Interviewer: The target is a rhodanese-related sulfurtransferase from Sphingobacteriaceae: MESISAIELKQRISNNDSLIMIDVRDNIEFHSFNIGGIHVPLGKLENYIEDCDLDKQDEIVVICQRGLRSKTAAVILLNKGFMNVRNLSGGLLALRKASMN

The starting antibody Fv, numbered sequentially along each chain, is: VH: QVQLVQSGAEVKKPGSSVKVSCKASGGNLRLYMISWVRQAPGQGLEYLGYIEFGSGSTNYNEKFKGRVTITADKSTSTAYMELSSLRSEDTAVYYCARSSAVINYPPDDMYVWGQGTMVTVSS VL: DVVMTQSPLSLPVTLGQPASISCRSSQSVENIVGQTLLNWFQQRPGQSPRRLIYKVSNRDSGVPDRFSGSGSGTDFTLKISRVEAEDVGVYYCMQSLQYPWTFGQGTKLEIK

Structure prediction before any mutation:
Amino acid sequence: MESISAIELKQRISNNDSLIMIDVRDNIEFHSFNIGGIHVPLGKLENYIEDCDLDKQDEIVVICQRGLRSKTAAVILLNKGFMNVRNLSGGLLALRKASMN
Amino acid sequence: QVQLVQSGAEVKKPGSSVKVSCKASGGNLRLYMISWVRQAPGQGLEYLGYIEFGSGSTNYNEKFKGRVTITADKSTSTAYMELSSLRSEDTAVYYCARSSAVINYPPDDMYVWGQGTMVTVSS
Amino acid sequence: DVVMTQSPLSLPVTLGQPASISCRSSQSVENIVGQTLLNWFQQRPGQSPRRLIYKVSNRDSGVPDRFSGSGSGTDFTLKISRVEAEDVGVYYCMQSLQYPWTFGQGTKLEIK
């Protein structure tokens, strides 16, 4: 399983790179605060994958608050044949800290 | 290239419901969301809520929660907004607008708009 | 909800002269990666809204360069360097950081 650091993710977003990002936090967390992306709570991810049209070769960044739920999400995606899945290490908390510097 | 085409104008009685459609053409719909915005005559813009085409994730403006239902049909590339228990103050033009769920994908929030659907609620 | 407050609400302008519209948000609309999600829309009479500017200062394709956006924190400005007849309409700021997304009250631009 491959990860992406908060520093790298911030740089890619700041450089206007297009990114497919899946936020697996619950509804309350996402609606109160997010950085965009596709919203799929972790418990719904398997059903989403069965019905989605995402390309198996697409780079997909998975995120959550601390990087633990999204690690589980990455395993689910890899088990379903997605080839290029990266977990945000330390989640949105790490991204927030990197942005303060 | 991307277009949003809405259903035609409606005249409704108080207490009934209306369902407005928004058909999207062009682009990859699994990566998009459809927002709904209304505008009463002579008034400003008011956000109702959205649906993500791919995930079915929705969020509604609390002001309308319980009366607004937003759905999508991926097979027809069509989103729907249903407003129930209509009142005269719900008379407005209802717009759909598209955003991308892809980070930094231009265009971003509410770049493409539908033509609007006039809903008139009168007895 | 984030409250967006526009000033002025009515803006009569002489053709060829500059116009300036202010928008204030009740809280920051900057996300954690430094993007400020403040947008400007134009609605010409009888038409759907059209986005002019996103992320404070980025003009959409086909928007004339006489339109510019600026600002930071909670204070934002849309400027039209030389008003033309086709600029008549209502202008809205909108924040897209926090749901529900919210619009300012609108500024009606008219030719004197």

Designer: Every structure and outcome here is computed, and none is confirmed by experiment.

Interviewer: In the first trial, what happens to predicted binding with histidine in place of VH Val102, in CDR-H3?

Designer: It probably deteriorates. Valine only grazes target Ser18, Leu19 and Ile20, while histidine rests against Ile20. That added contact doesn't explain the loss.

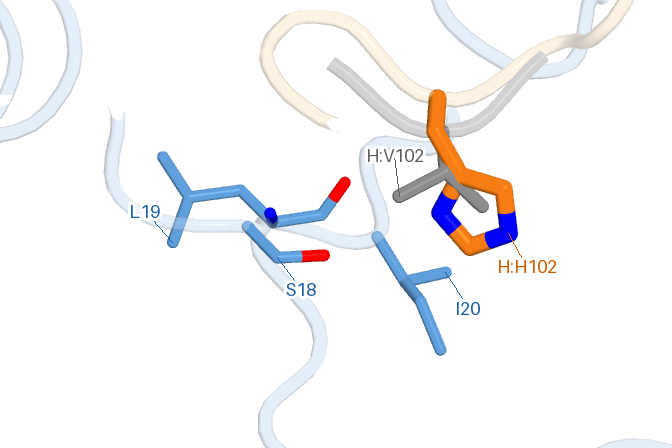
Histidine (orange) in place of VH Val102 (gray), with target Ser18, Leu19 and Ile20 (blue). Here and below, any dashes link polar atoms that lie close in one sampled model; the text follows the consensus of the predictions, so the two can differ.

Interviewer: Compare glycine in place of VH Ser55, in CDR-H2, with the baseline: which is predicted to bind more tightly?

Designer: The baseline, still the starting design. Serine hydrogen-bonds to the target's His39 backbone and leans on Tyr48. Glycine, lacking a side chain, loses that bond, and the salt bridge from VH Lys74 to target Asp51 also goes.

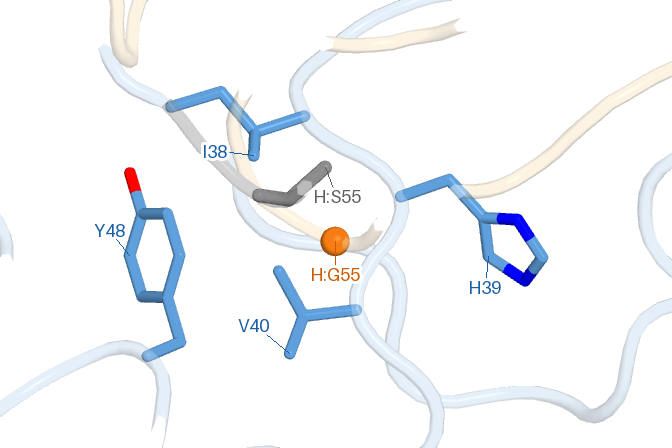
Glycine in place of VH Ser55, with target His39 and Tyr48.

Interviewer: Could glutamine in place of VH Ser55 give a tighter hold?

Designer: No, a far looser one is predicted. Glutamine reaches target Asn27, Pro41 and Lys44, but the hydrogen bonds from this position and VH Ser57 to target His39 disappear. It seems too long for serine's job.

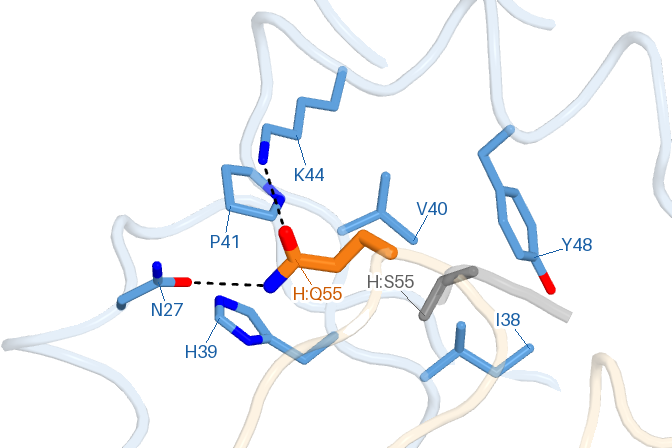
Glutamine in place of VH Ser55, with target Asn27, His39, Pro41 and Lys44.

Interviewer: Does arginine in place of VH Val102 favour binding or disfavour it?

Designer: Disfavours it, in the prediction. Like valine, arginine only skims target Ser18 through Ile20, and VH Ala101 gains a backbone hydrogen bond with target Gly37. The cause is unclear.

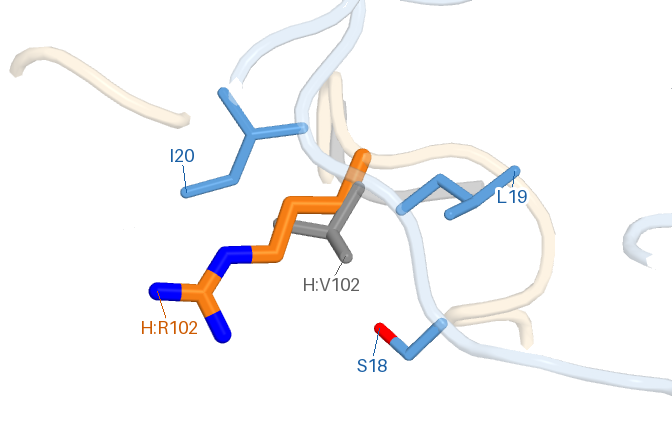
Arginine in place of VH Val102, with target Ser18, Leu19 and Ile20.

Interviewer: What happens with phenylalanine in place of VH Ile103, also in CDR-H3?

Designer: Predicted binding deteriorates. Isoleucine nestles among target Ile13, Leu19, Met21, Gly36 and Gly37. Phenylalanine keeps the backbone hydrogen bond with Leu19 but trades the glycines for Ile35, suggesting that a ring fits this hydrophobic patch less well.

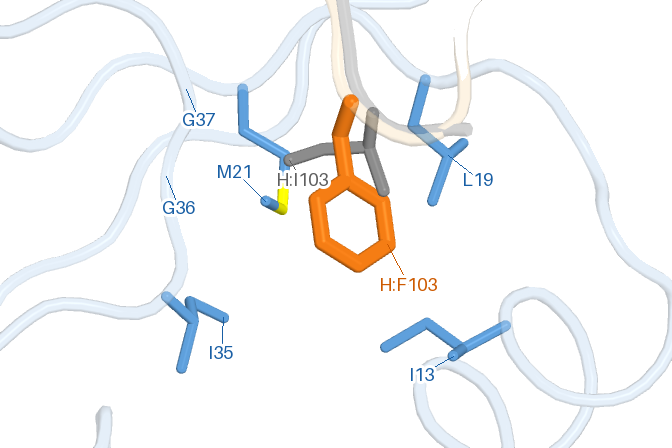
Phenylalanine in place of VH Ile103, with target Ile13, Leu19, Met21 and Ile35.

Interviewer: Which should bind more tightly, the baseline or proline in place of VH Tyr105, in CDR-H3?

Designer: The prediction prefers proline, which enters the baseline. Both residues merely brush target Ser18, and VH Tyr50 loses its hydrogen bond to target His31, so contacts don't explain the gain. Proline may stiffen the loop usefully.

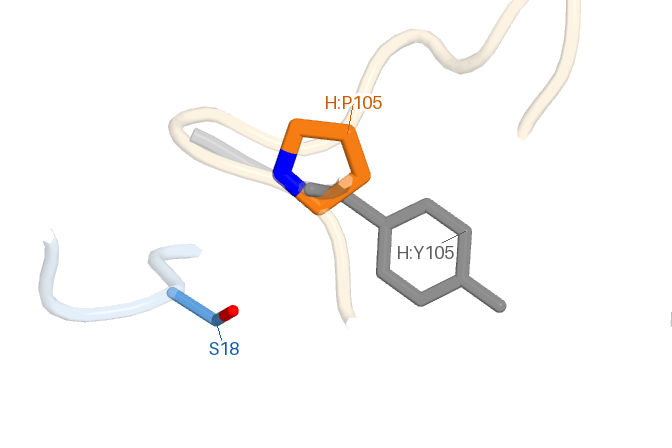
Proline in place of VH Tyr105, with target Ser18.

Interviewer: Could proline in place of VH Val102 tighten the hold?

Designer: No, the modelled hold loosens. This position's faint contact shifts from target Ser18 and Leu19 to Gly37. VH Tyr50 regains its bond, but VH Ile103 loses its packing and backbone bond with target Leu19, perhaps because proline distorts the neighbouring backbone.

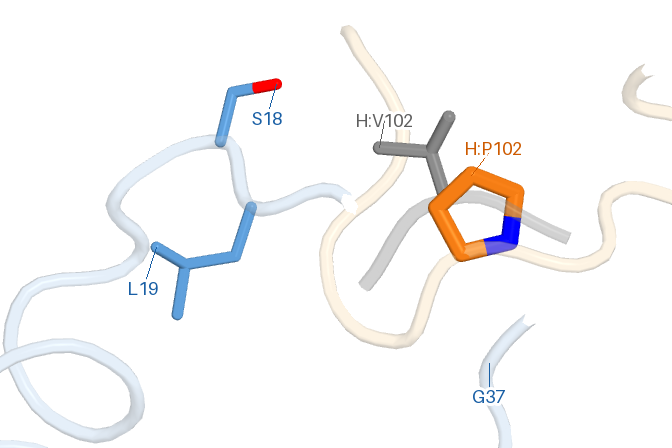
Proline in place of VH Val102, with target Ser18, Leu19 and Gly37.

Interviewer: Does asparagine in place of VL Val33, in CDR-L1, favour binding or disfavour it?

Designer: It is predicted to disfavour it. Valine lies against target Ile13 and Leu95. Asparagine gains a backbone hydrogen bond to target Ser14 but leaves Leu95, while VL Gln35 leaves target Ile13. This greasy surface probably prefers a nonpolar partner.

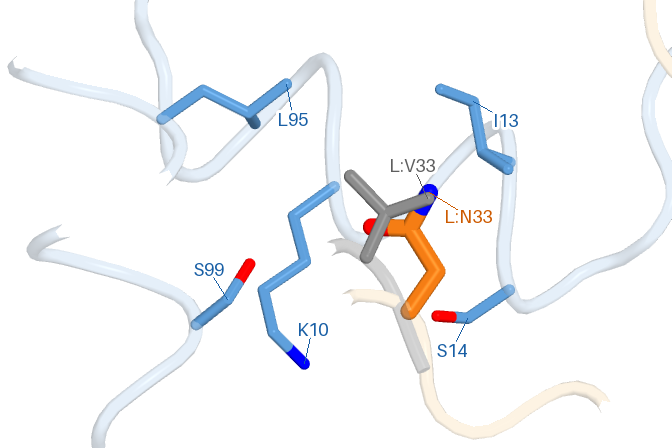
Asparagine in place of VL Val33, with target Ile13, Ser14 and Leu95.

Interviewer: What happens with aspartate in place of VH Arg30, in CDR-H1?

Designer: Predicted binding improves, and the change is kept. Arginine touches target Asp53 and forms a salt bridge with Asp58. Aspartate instead settles against target Cys52, Asp53 and Leu54 and hydrogen-bonds to the Asp53 backbone. That fit apparently outweighs having two negative charges close together.

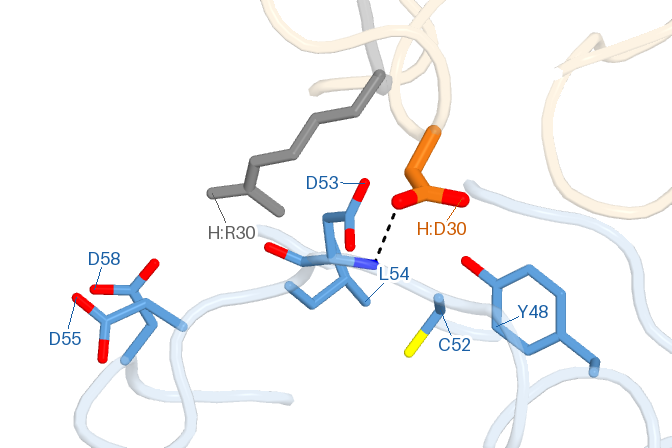
Aspartate in place of VH Arg30, with target Cys52, Asp53, Leu54 and Asp58.

Interviewer: Compare valine in place of VH Asn28, in the same loop, with the baseline: which should bind more tightly?

Designer: Neither; the predictions look equivalent. Valine meets target Asp53, which asparagine only grazes, and VH Asp30 gains a hydrogen bond to target Tyr48, without evident benefit. Asparagine stays.

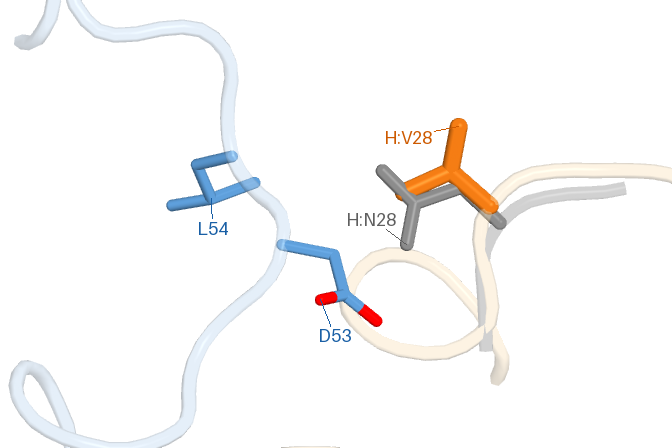
Valine in place of VH Asn28, with target Asp53 and Leu54.

Interviewer: Could leucine in place of VH Ile103 give a tighter hold?

Designer: No, a looser one is expected. Leucine retains target Ile13, Met21 and the backbone bond, but stops packing against Leu19 and Gly36. Contacts also shift elsewhere. Since the side chains are isomers, branching probably matters.

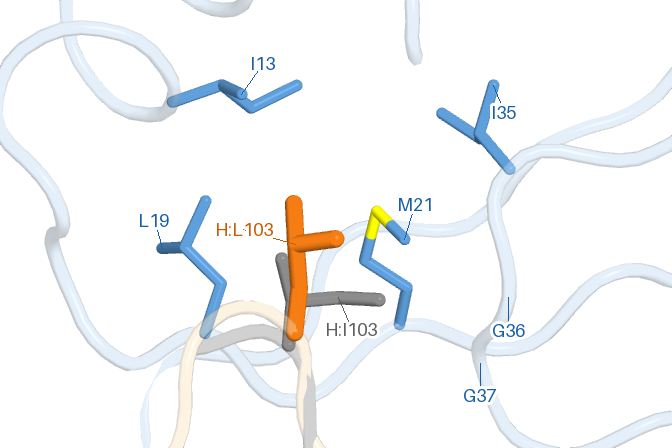
Leucine in place of VH Ile103, with target Ile13, Leu19, Met21 and Gly36.

Interviewer: Does serine in place of VH Ile103 favour binding or disfavour it?

Designer: It strongly disfavours predicted binding. Serine adds a hydrogen bond to the target's Leu19 backbone, but of isoleucine's packing partners only Met21 remains. A polar bond seems a poor exchange for hydrophobic burial here.

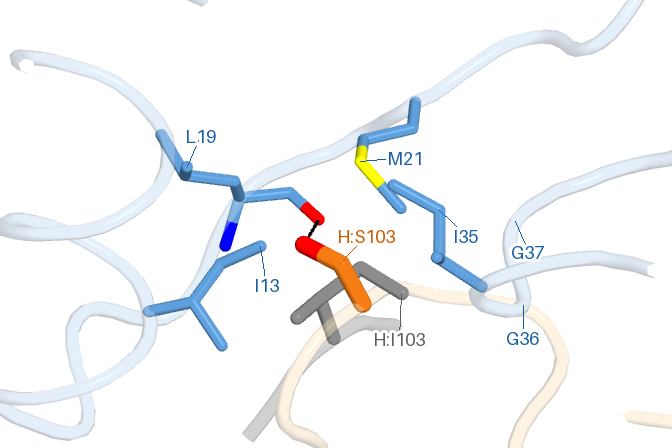
Serine in place of VH Ile103, with target Ile13, Leu19 and Met21.

Interviewer: What happens with glutamine in place of VL Ile32, in CDR-L1?

Designer: Predicted binding stays level, so isoleucine remains. Glutamine keeps target Phe33 and the backbone bond to Ser99 while giving up Ile35, Leu95 and Arg96. The contacts don't explain this tolerance.

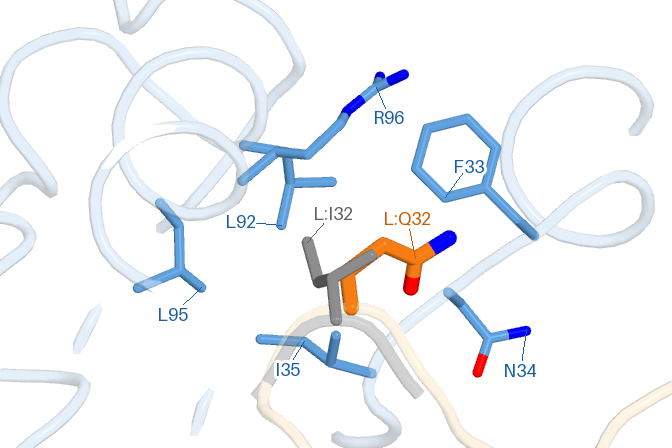
Glutamine in place of VL Ile32, with target Phe33, Ile35, Leu95 and Arg96.

Interviewer: Which should bind more tightly, phenylalanine in place of VH Asp30 or the baseline?

Designer: The baseline, by prediction. The ring reaches target Tyr48 and keeps Cys52 and Leu54, but cannot hydrogen-bond to the Asp53 backbone. VH Lys74 also loses its bond to the target's Asp51 backbone, and VH Leu31 leaves target Leu54. Bulk may disturb this fit.

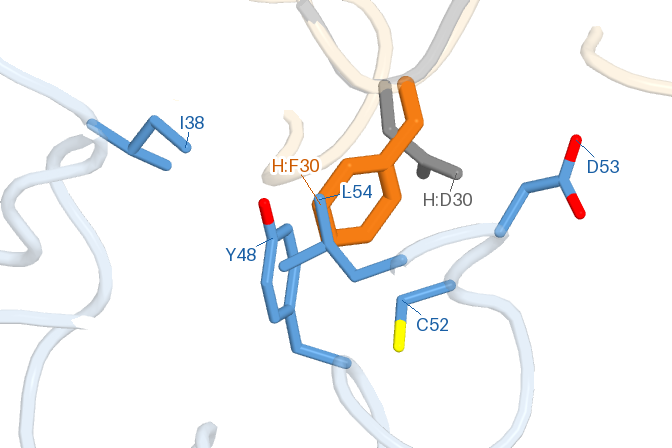
Phenylalanine in place of VH Asp30, with target Tyr48, Cys52, Asp53 and Leu54.

Interviewer: Could leucine in place of VH Ala101, in CDR-H3, tighten the hold?

Designer: Yes, the computed hold tightens, and leucine joins the baseline. Alanine hardly reaches target Gly37 and Ile38, whereas leucine presses against both, plausibly filling spare space. VH Leu31 also gains contact with target Ile20.

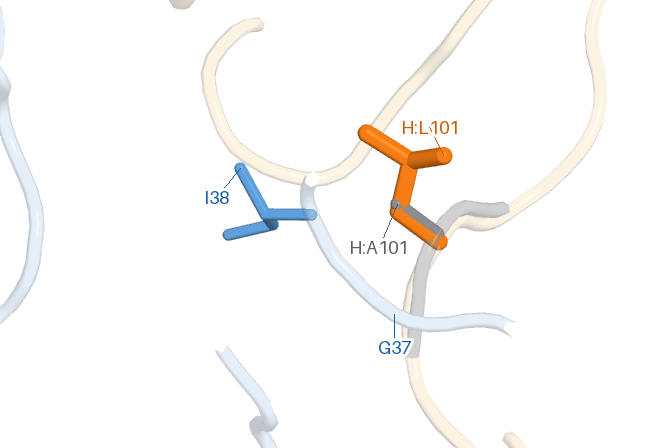
Leucine in place of VH Ala101, with target Gly37 and Ile38.

Interviewer: Does leucine in place of VL Ile32 favour binding or disfavour it?

Designer: Neither, the prediction suggests. Both side chains meet target Ile35, Leu95 and Arg96, and the backbone bond to Ser99 persists. Isoleucine stays.

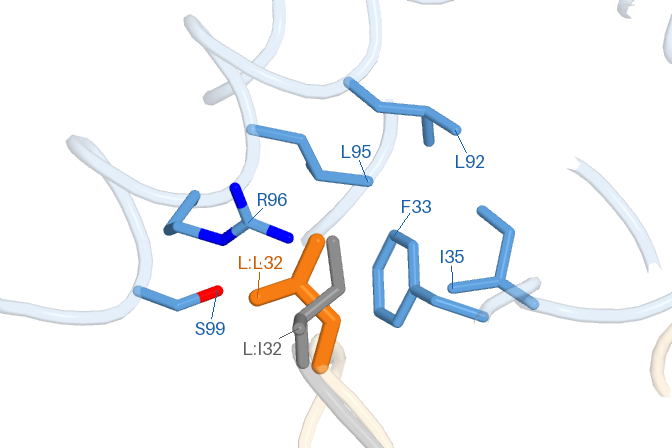
Leucine in place of VL Ile32, with target Ile35, Leu95, Arg96 and Ser99.

Interviewer: What happens with tryptophan in place of VH Asn59, in CDR-H2?

Designer: Modelled binding stays about level, so asparagine remains. Either residue sits against target His31, and although VH Tyr50 now packs there too, the larger side chain brings no clear advantage.

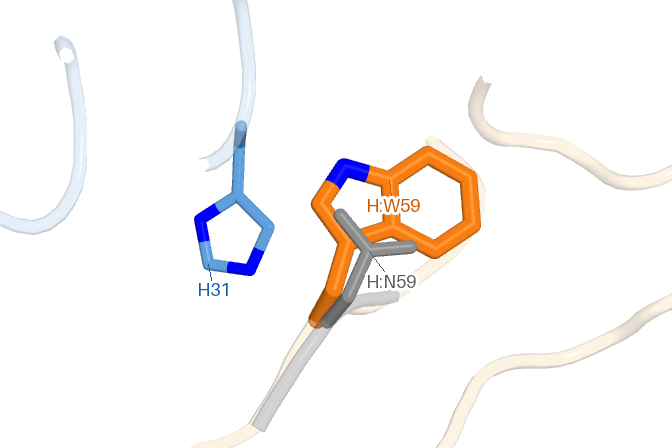
Tryptophan in place of VH Asn59, with target His31.

Interviewer: Compare leucine in place of VL Gln98, in CDR-L3, with the baseline: which should bind more tightly?

Designer: They are predicted to be about equal, and glutamine stays. It has no consistent target contact and leucine only brushes target Ser32, so the position seems peripheral.

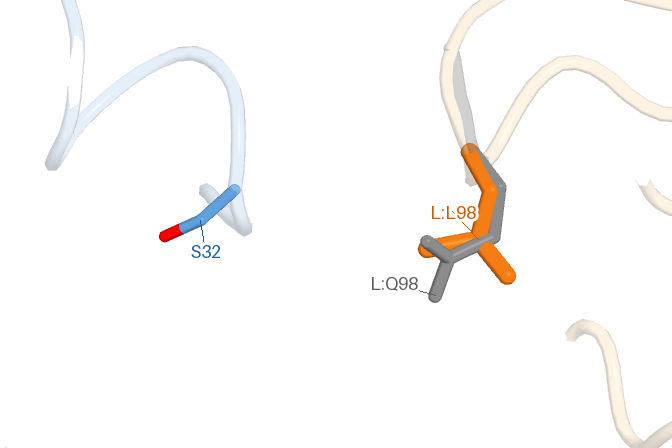
Leucine in place of VL Gln98, with target Ser32.

Interviewer: Which design comes out best overall?

Designer: The one carrying VH Asp30, Leu101 and Pro105, predicted to bind far better than the start, with a confidently modelled interface: VH: QVQLVQSGAEVKKPGSSVKVSCKASGGNLDLYMISWVRQAPGQGLEYLGYIEFGSGSTNYNEKFKGRVTITADKSTSTAYMELSSLRSEDTAVYYCARSSLVINPPPDDMYVWGQGTMVTVSS VL: DVVMTQSPLSLPVTLGQPASISCRSSQSVENIVGQTLLNWFQQRPGQSPRRLIYKVSNRDSGVPDRFSGSGSGTDFTLKISRVEAEDVGVYYCMQSLQYPWTFGQGTKLEIK

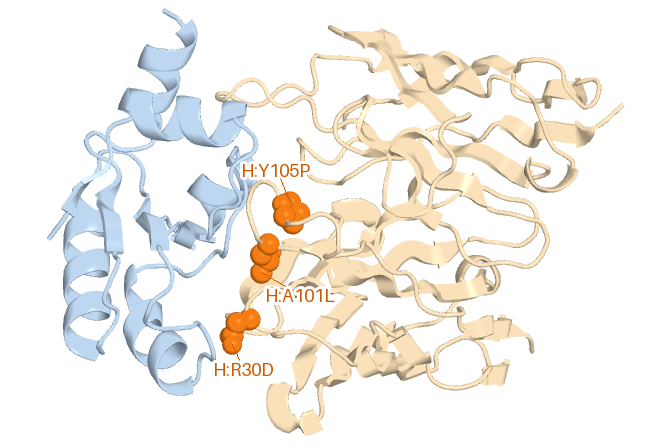
The final complex, with the target pale blue, the binder pale orange and the changed side chains as orange spheres.

Interviewer: What does this target want from a binder?

Designer: The predictions favour well-fitted aliphatic side chains on its hydrophobic surface: VH Ile103 against target Ile13, Leu19 and Met21, VH Leu101 against target Gly37 and Ile38, and VL Val33 against target Ile13 and Leu95. For its exposed backbone they favour short polar residues, with VH Ser55 bonding to target His39 and VH Asp30 to target Asp53. Within CDR-H3 they prefer VH Val102 and Pro105, possibly for loop shape. VH positions 28 and 59 and VL positions 32 and 98 tolerate the changes tried.

They argue against histidine, arginine or proline at VH 102, bulky residues at VH 30, glycine at VH 55, asparagine at VL 33, and even leucine or phenylalanine at VH 103. The largest predicted penalties come from glutamine at VH 55 and serine at VH 103.